User: The target is an OsmC-like protein from Pseudomonadota.

Target sequence: MTQIIITGNGKGRYQQEVKIGQHQLLADEPESLGGDDAGPSPMEFVLTGLGACTAITLRMYAEKKGLDIARITVSLEHRRSPEGKHQVERVVAVEGNLTDEQRTRLLEIANRCPTHLALQQPLEVKTRLEPAV

Starting minibinder: GLEEIIRDIEEIERLRREKEELERELEEEIRRGGGSENDEEERRRNPYYFILNPVESLVSDIAFLERMIRKKTRELARKIRRFLRRQ

Predicted structure:
């Protein structure tokens, strides 16, 4: 399993360099929250994982079943309900010659993507603080 | 009208034929020694097992077709009742 390492880079108030194996990304917050908007916010990274998983899952299904799909686009928006709950609207667009049944099936498959299933249950998070050096 | 009802009947029959084809494929996969009981360890290791495992994928698609047939049959019954009221 690849370790994720996040380290402030000192270039702004909240800018974080993200290292995931050989991949490097930048995270931040918007200026309205005191950041520099130099990268996606933490919640936007969560939505990115869900969106990518959705698109990958649909592509795998289409390939396995021989569906004629030229392009899959997943768009996500996050909001809070009046009760304060996190809600995500996920819109899937497929360019291809599909029947209504095939489109219904793709919706079902999208709801079974691994990241979707993982986010539907509380994560077990264990935290420790390493000793000072 | 009546032509819409006939088209719905034909569509239900098409879905039944497709389901029967998948059922034959499932029997063939089981005969080839596919995981009839679903390997629990493979399911844990592979997050895409439900798509990539031939037996699991066929079982899931067959169940989907059964739900679609049931749904369309209920819709057809409503259309027939509506048509008969207009006679």
């Amino acid at each position: 399993m690849t370790q994720i390492i996040i380290t402030g880079n000192g270039k702004g108030r909240y800018q974080q360099e993200v290292k995931i194996g050989q991949h490097q990304l930048l995270a931040d917050e918007p200026e309205s929250l005191g950041g520099d908007d130099a990268g996606p916010s933490p919640m936007e990274f969560v939505l990115t994982g869900l969106g990518a998983c959705t698109a990958i899952t649909l592509r795998m299904y289409a390939e396995k079943k021989g569906l004629d799909i030229a392009r899959i686009t997943v768009s996500l928006e996050h909001r809070r309900s009046p009760e304060g709950k996190h809600q995500v609207e996920r819109v899937v667009a497929v360019e291809g010659n599909l029947t209504d049944e095939q489109r219904t099936r793709l919706l079902e498959i999208a709801n079974r993507c691994p990241t979707h299933l993982a986010l539907q249950q509380p994560l077990e998070v264990k935290t420790r603080l390493e000793p000072a050096v | 009208g009546l032509e819409e009802i006939i088209r719905d009947i034909e569509e239900i029959e098409r879905l039944r034929r497709e389901k029967e084809e998948l059922e034959r494929e499932l029997e063939e996969e089981i005969r080839r020694g596919g995981g009839s009981e679903n390997d629990e360890e493979e399911r844990r290791r592979n997050p895409y097992y439900f798509i990539l495992n031939p037996v699991e994928s066929l079982v899931s698609d067959i169940a989907f077709l059964e739900r679609m047939i049931r749904k369309k049959t209920r819709e057809l019954a409503r259309k027939i009742r509506r048509f008969l009221r207009r006679q």

Advisor: Every structure here, and every gain, loss or tie, is computed rather than measured.

User: What does Ser57Tyr+Ser60Gly do to the binder? Ser57 hydrogen-bonds to target Lys65, and Ser60 to target Arg105 and Arg112.

Advisor: Computed binding goes up, making this design the incumbent. Tyr57 lies against target Tyr61, Lys64 and Lys65, while Gly60 keeps only a backbone hydrogen bond to Arg105. Binder Glu18 gains a salt bridge to Lys65. The ring plausibly buries more surface than serine, though neither swap is tested alone.

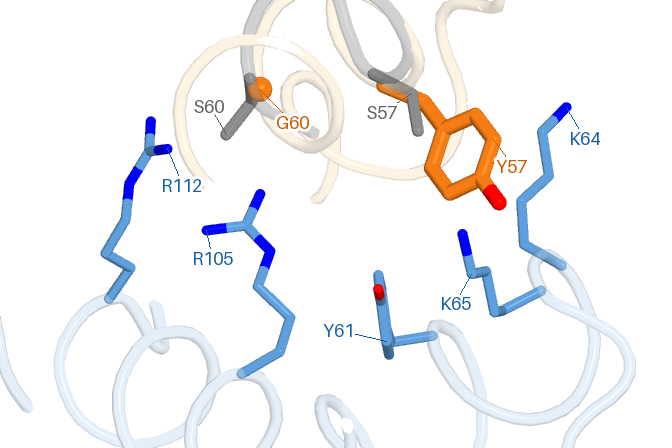
Ser57Tyr+Ser60Gly, with old side chains gray, new ones orange, and target Tyr61, Lys64, Lys65, Arg105 and Arg112 blue. Only one of the repeated predictions is pictured each time, with dashes for its possible hydrogen bonds; some don't hold up in repeat predictions, and the text doesn't count them.

User: And Phe50Met+Pro54Ala? Phe50, in the binder's loop, rests on target Ile109 and Arg112; Pro54 grazes Lys64.

Advisor: It underperforms the incumbent in silico. Met50 keeps only Arg112, Ala54 has no lasting contact, and binder Ile51 leaves target Lys64. Flexible methionine may cover this patch less well than a flat ring.

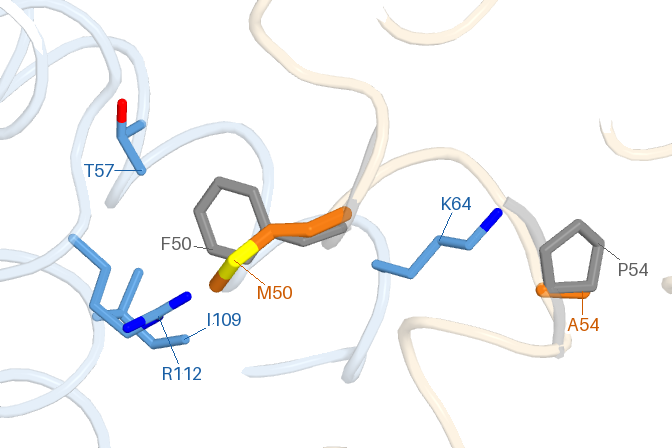
Phe50Met+Pro54Ala beside target Lys64, Ile109 and Arg112.

User: What about Leu15Glu+Phe64Trp? Leu15 touches target Glu101, and Phe64 spans Glu101, Thr104, Arg105 and Glu108 along a target helix.

Advisor: Computed binding goes down sharply. Glu15 puts negative charge beside Glu101, and Trp64 reaches only Glu101 and Arg105. Repulsion and an oversized ring could both contribute.

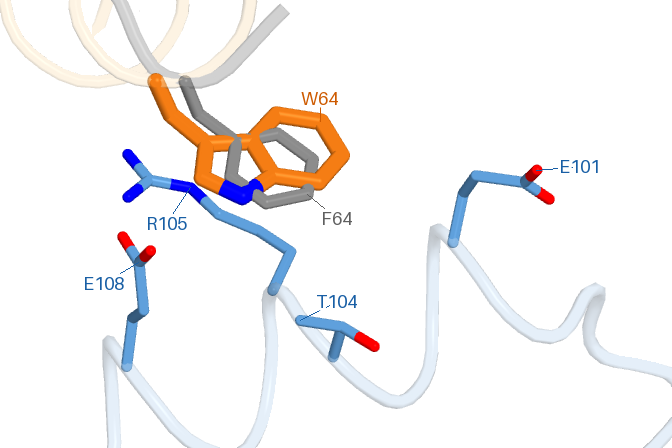
Phe64Trp against target Glu101, Thr104, Arg105 and Glu108.

User: How does Glu11Arg+Phe50Trp fare? Glu11 sits near the target's like-charged Glu101, and Phe50 covers Ile109 and Arg112.

Advisor: It ties in silico, so the incumbent stays. Arg11 forms a salt bridge with Glu101, and Trp50 adds target Thr57. Target Lys64 gains a backbone hydrogen bond with binder Leu52 but loses binder Ile51. The changes may offset one another, or each may matter little.

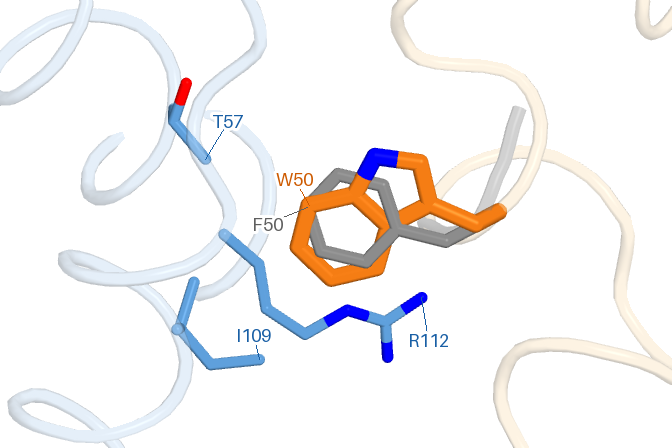
Phe50Trp with target Thr57, Ile109 and Arg112.

User: Consider Pro47Leu+Phe64Val. Pro47 meets target Pro114, while Phe64 stretches from target Glu101 to Glu108.

Advisor: This design underperforms in silico. Leu47 keeps Pro114, but Val64 misses Glu108. Some contacts form elsewhere, while binder Leu15 and Glu18 lose theirs. Valine may be too short to replace the ring, and removing proline may loosen the loop.

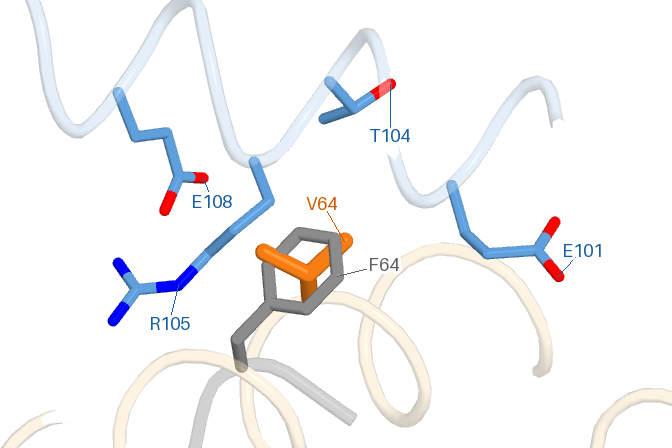
Phe64Val beside target Glu101, Thr104, Arg105 and Glu108.

User: What happens with Glu11Ile+Lys19Leu, both in the binder's first helix? Glu11 is near target Glu101; Lys19 has no stable target partner.

Advisor: It outperforms in silico and becomes the incumbent. Ile11 only brushes Glu101, and Leu19 remains off the interface. Relief of charge repulsion is possible, but Arg11 also removes that repulsion and brings no gain alongside Phe50Trp. The contacts leave the cause unsettled.

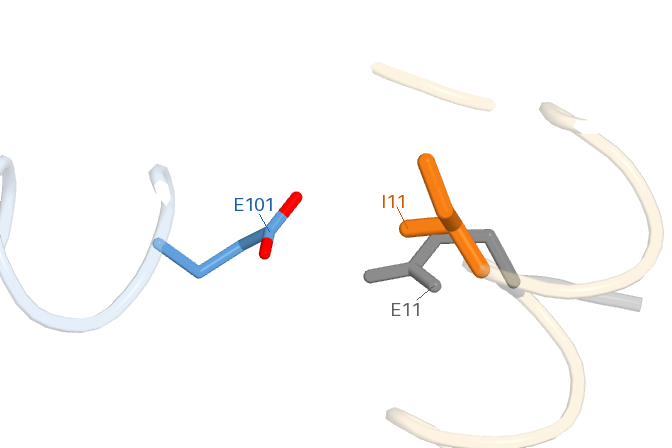
Glu11Ile near target Glu101.

User: And Glu18Lys+Gly60Ala? Glu18 pairs with target Lys65, and Gly60's backbone bonds to target Arg105.

Advisor: Computed binding goes down steeply. Lys18 has no partner, Ala60 scarcely reaches Arg105, and binder Phe50, Ile51 and Tyr57 each lose a contact. Charge reversal removes a salt bridge, and the added methyl may crowd a close approach; either could be responsible.

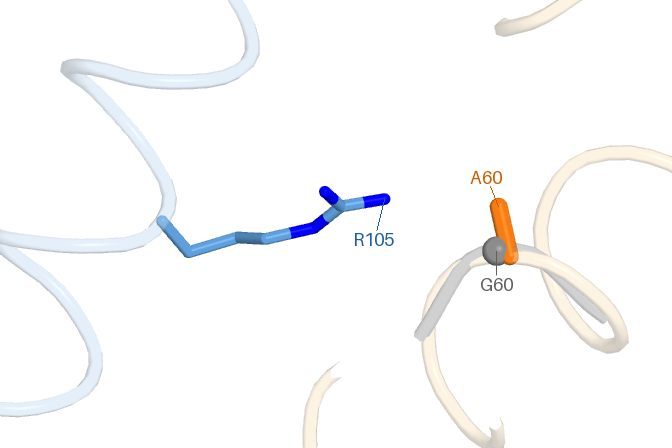
Gly60Ala next to target Arg105.

User: How about Arg14Lys+Arg67Tyr? Arg14 forms a salt bridge with target Glu101, and Arg67 forms one with target Glu108, close to the like-charged Arg105.

Advisor: The pair underperforms in silico. Neither replacement holds a target contact. Lysine keeps the charge, but perhaps lacks the reach and forked hydrogen bonding of arginine, while tyrosine cannot form a salt bridge.

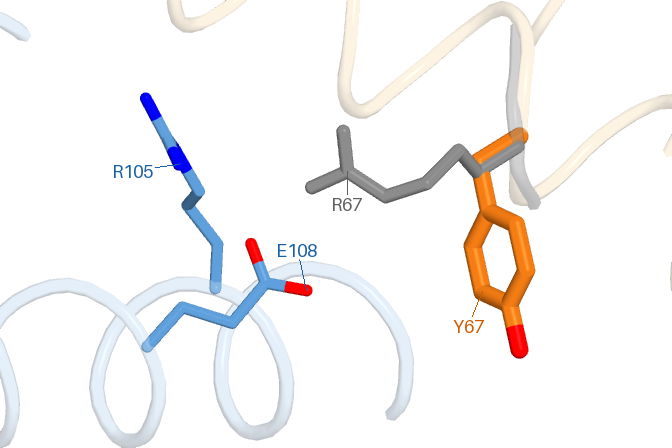
Arg67Tyr with target Arg105 and Glu108.

User: What of Arg14Gln+Phe50Pro? Arg14 pairs with target Glu101, and Phe50 lies over Ile109 and Arg112.

Advisor: It underperforms by a wide margin in silico. Both positions disengage, although binder Ile51 trades target Lys64 for Ile109. Losing a charge pair and an aromatic contact together probably accounts for the drop, and proline may also distort the loop.

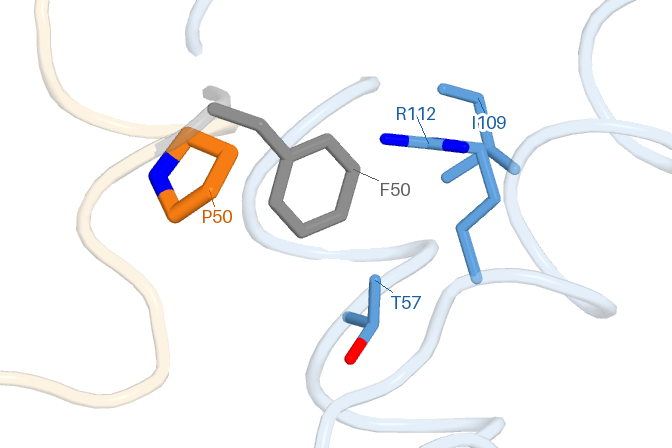
Phe50Pro beside target Thr57, Ile109 and Arg112.

User: Take Leu52Gln+Phe64Met. Leu52 skims target Lys64, and binder Phe64 covers Glu101, Thr104, Arg105 and Glu108.

Advisor: Computed binding goes far down. Gln52 grazes target Met60 and Lys64, while Met64 moves to Glu108 and Ile109. Despite new contacts elsewhere, binder Phe50 and Tyr57 lose some packing and Gly60 loses its hydrogen bond. The ring may help keep these neighbors seated.

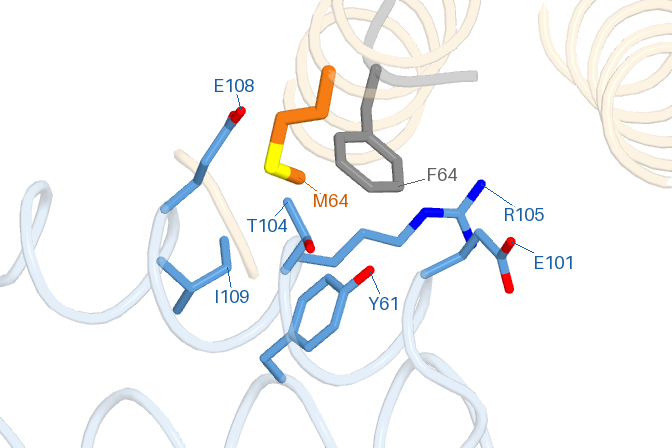
Phe64Met among target Glu101, Thr104, Arg105, Glu108 and Ile109.

User: What does Phe50Val+Pro54Asp do? Phe50 contacts target Ile109 and Arg112, and Pro54 lightly touches Lys64.

Advisor: It underperforms heavily in silico. No reliable bound arrangement emerges, so new contacts cannot be read. Valine offers less surface, and aspartate might be costly to bury, but both explanations are conjecture.

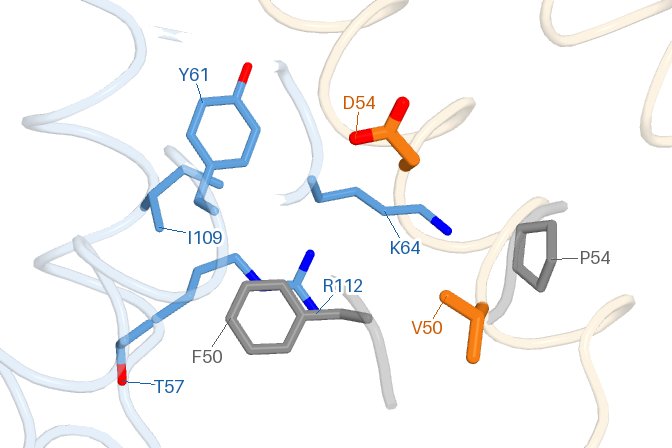
Phe50Val+Pro54Asp laid onto the incumbent's pose, with target Tyr61, Lys64, Ile109 and Arg112.

User: And Phe50Trp+Ile51Val? Phe50 sits on target Ile109 and Arg112; Ile51 nestles among target Thr57, Met60, Tyr61 and Lys64.

Advisor: Computed binding goes down. Trp50 adds Thr57, but Val51 retains only Met60 and Tyr61. Binder Leu52 gains contacts as binder Glu18 and Tyr57 lose some. Since Phe50Trp also appears in a tied design, the shorter valine is the likelier culprit, though it is not isolated.

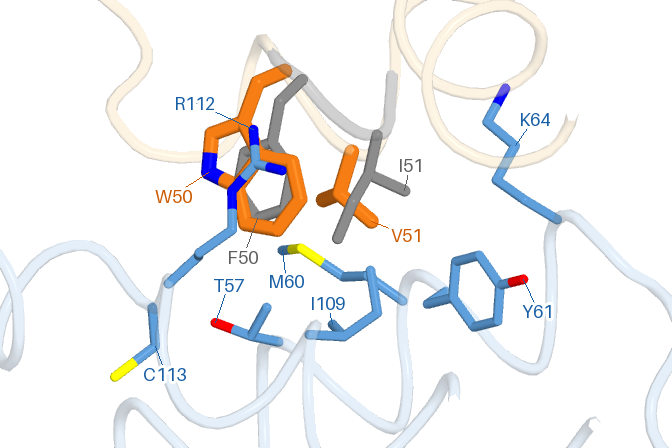
Phe50Trp+Ile51Val with target Thr57, Met60, Tyr61, Lys64, Ile109 and Arg112.

User: What about Phe50Trp+Tyr57Asp? Phe50 has those same partners, and Tyr57 leans on target Tyr61, Lys64 and Lys65.

Advisor: In silico, it underperforms. Trp50 again adds target Thr57. Asp57 touches Lys64 and forms a salt bridge with Lys65 but leaves Tyr61, and binder Glu18 loses its own bridge to Lys65. Exchanging one charge pair for another probably cannot repay the lost aromatic packing.

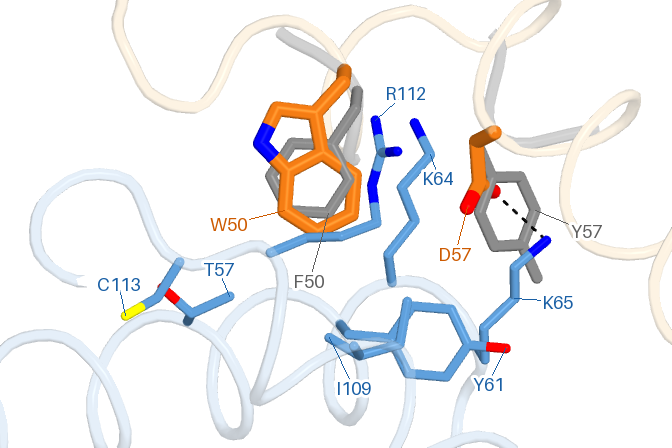
Phe50Trp+Tyr57Asp near target Tyr61, Lys64, Lys65, Ile109 and Arg112.

User: How does Tyr57Gln+Met68Ser compare? Tyr57 covers target Tyr61, Lys64 and Lys65, while Met68 just reaches Glu101 and Thr104.

Advisor: Computed binding goes down. Gln57 keeps both lysines but misses Tyr61, Ser68 has no steady partner, and binder Glu18 and Ile51 each lose a contact. As with aspartate, touching the lysines seems insufficient without a ring against Tyr61.

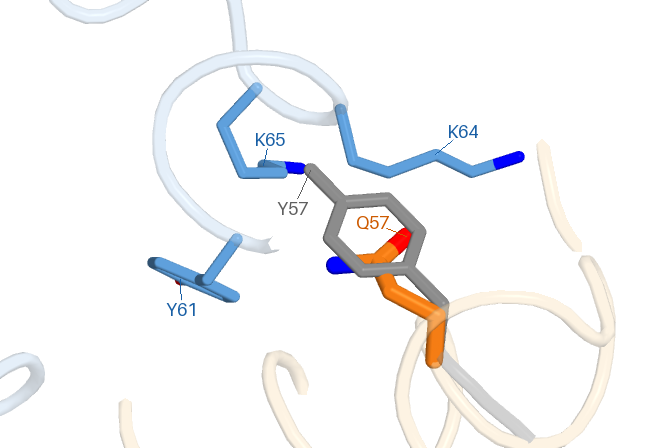
Tyr57Gln beside target Tyr61, Lys64 and Lys65.

User: Consider Pro47Glu+Asp61Ser. Pro47 touches target Pro114. Binder Asp61 packs against and hydrogen-bonds to target Tyr61, and forms salt bridges with Lys65 and Arg105.

Advisor: The design greatly underperforms in silico. Glu47 still meets Pro114, but Ser61 merely brushes Arg105, and binder Tyr57 and Phe64 each shed a contact. Small, neutral serine likely cannot link two positive target residues as aspartate does, though the proline swap may also cost something.

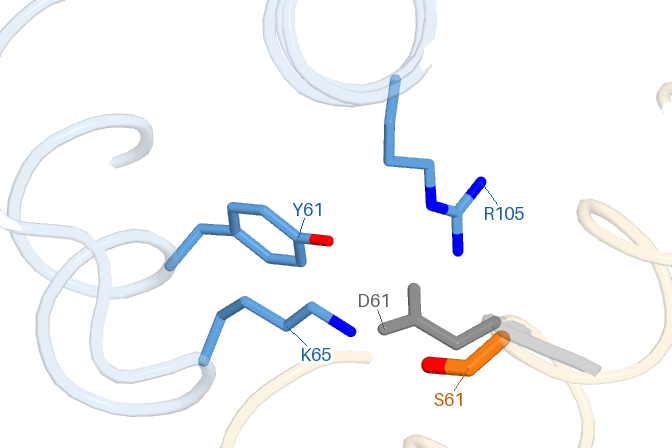
Asp61Ser among target Tyr61, Lys65 and Arg105.

User: And Leu52Tyr+Phe64Met? Leu52 grazes target Lys64, and binder Phe64 lies along the target helix from Glu101 to Glu108.

Advisor: Computed binding goes down sharply, and the binder cannot be placed with confidence. Both designs containing Met64 suffer large drops, which suggests the ring matters, but both also alter Leu52.

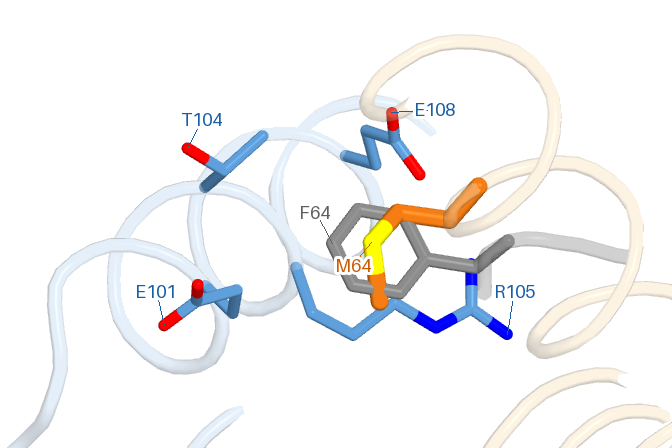
Phe64Met with target Glu101, Thr104, Arg105 and Glu108.

User: What happens with Phe64Lys+Arg67Gly? Phe64 covers that same helix, where Arg67 pairs with target Glu108.

Advisor: It underperforms severely in silico, with no trustworthy pose to inspect. Removing both the ring and the salt-bridging arginine is a plausible cause, and glycine may also destabilize the binder's helix.

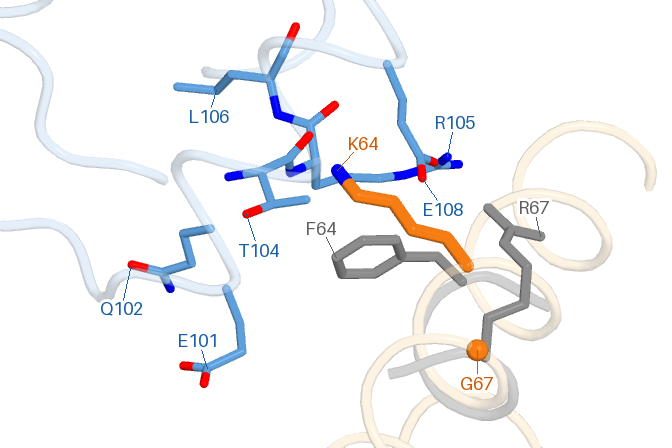
Phe64Lys+Arg67Gly laid onto the incumbent's pose, with target Glu101, Thr104, Arg105 and Glu108.

User: How about Ile11Asn+Pro47Ile? Ile11 brushes target Glu101, and Pro47 rests against target Pro114.

Advisor: Computed binding goes down a long way. The binder shifts, and neither new residue holds a contact. Binder Glu18, Phe50 and Ile51 lose target Lys65, Ile109 and Thr57, respectively. Proline's rigidity may help position the loop, although Asn11 could share the blame.

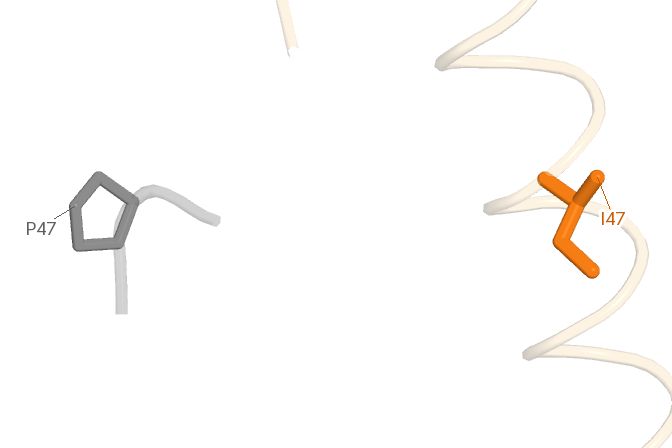
Pro47Ile, with the old binder laid onto the new pose and no target residue close enough to draw.

User: What does Tyr49Phe+Glu75Arg do? Neither original residue steadily touches the target.

Advisor: Computed binding is essentially unchanged, and the incumbent stays. Both replacements remain off the interface, which probably explains the tie, although binder Lys72 gains a contact with target Glu101.

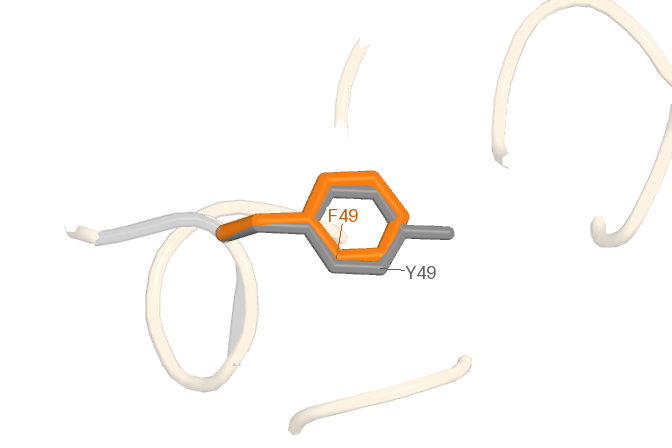
Tyr49Phe, with no target residue near enough to show.

User: Which design is best overall?

Advisor: The incumbent, carrying Glu11Ile+Lys19Leu+Ser57Tyr+Ser60Gly, far outperforms the starting design in silico and has a confidently predicted interface.

Final sequence: GLEEIIRDIEIIERLRRELEELERELEEEIRRGGGSENDEEERRRNPYYFILNPVEYLVGDIAFLERMIRKKTRELARKIRRFLRRQ

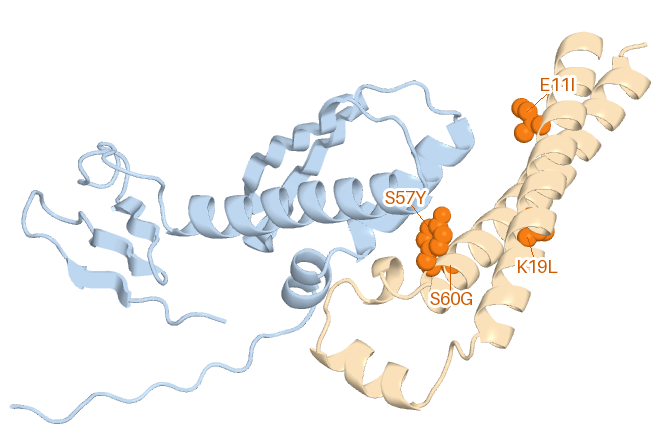
The final complex, with the target pale blue, the binder pale orange, and side chains that differ from the start as orange spheres.

User: What does this target want from a binder?

Advisor: The predictions favor a hydrophobic loop beside a helix bearing aromatic and charged residues. Because the swaps come in pairs, individual preferences are inferences.

In the binder's loop, they favor rigid Pro47 against target Pro114, an aromatic at 50 over Ile109 and Arg112, and the full bulk of Ile51 among target Thr57, Met60, Tyr61 and Lys64. Binder Tyr48, never swapped, covers target Ile56, Thr57, Met60 and Pro114.

Along the binder's third helix, they favor Tyr57 against target Tyr61 and the nearby lysines, tiny Gly60 beside Arg105, acidic Asp61 between Lys65 and Arg105, and Phe64 across the surface from Glu101 to Glu108. Around these, binder Arg14, Glu18 and Arg67 supply opposite charges to target Glu101, Lys65 and Glu108, respectively, while nonpolar Leu15 rests on Glu101.

The predictions disfavor acids near target Glu101, broken salt bridges, and nonaromatic residues at binder positions 50 and 57. Every design that replaces binder Pro47 or Phe64 also underperforms in silico, even when Phe64 gives way to a larger ring.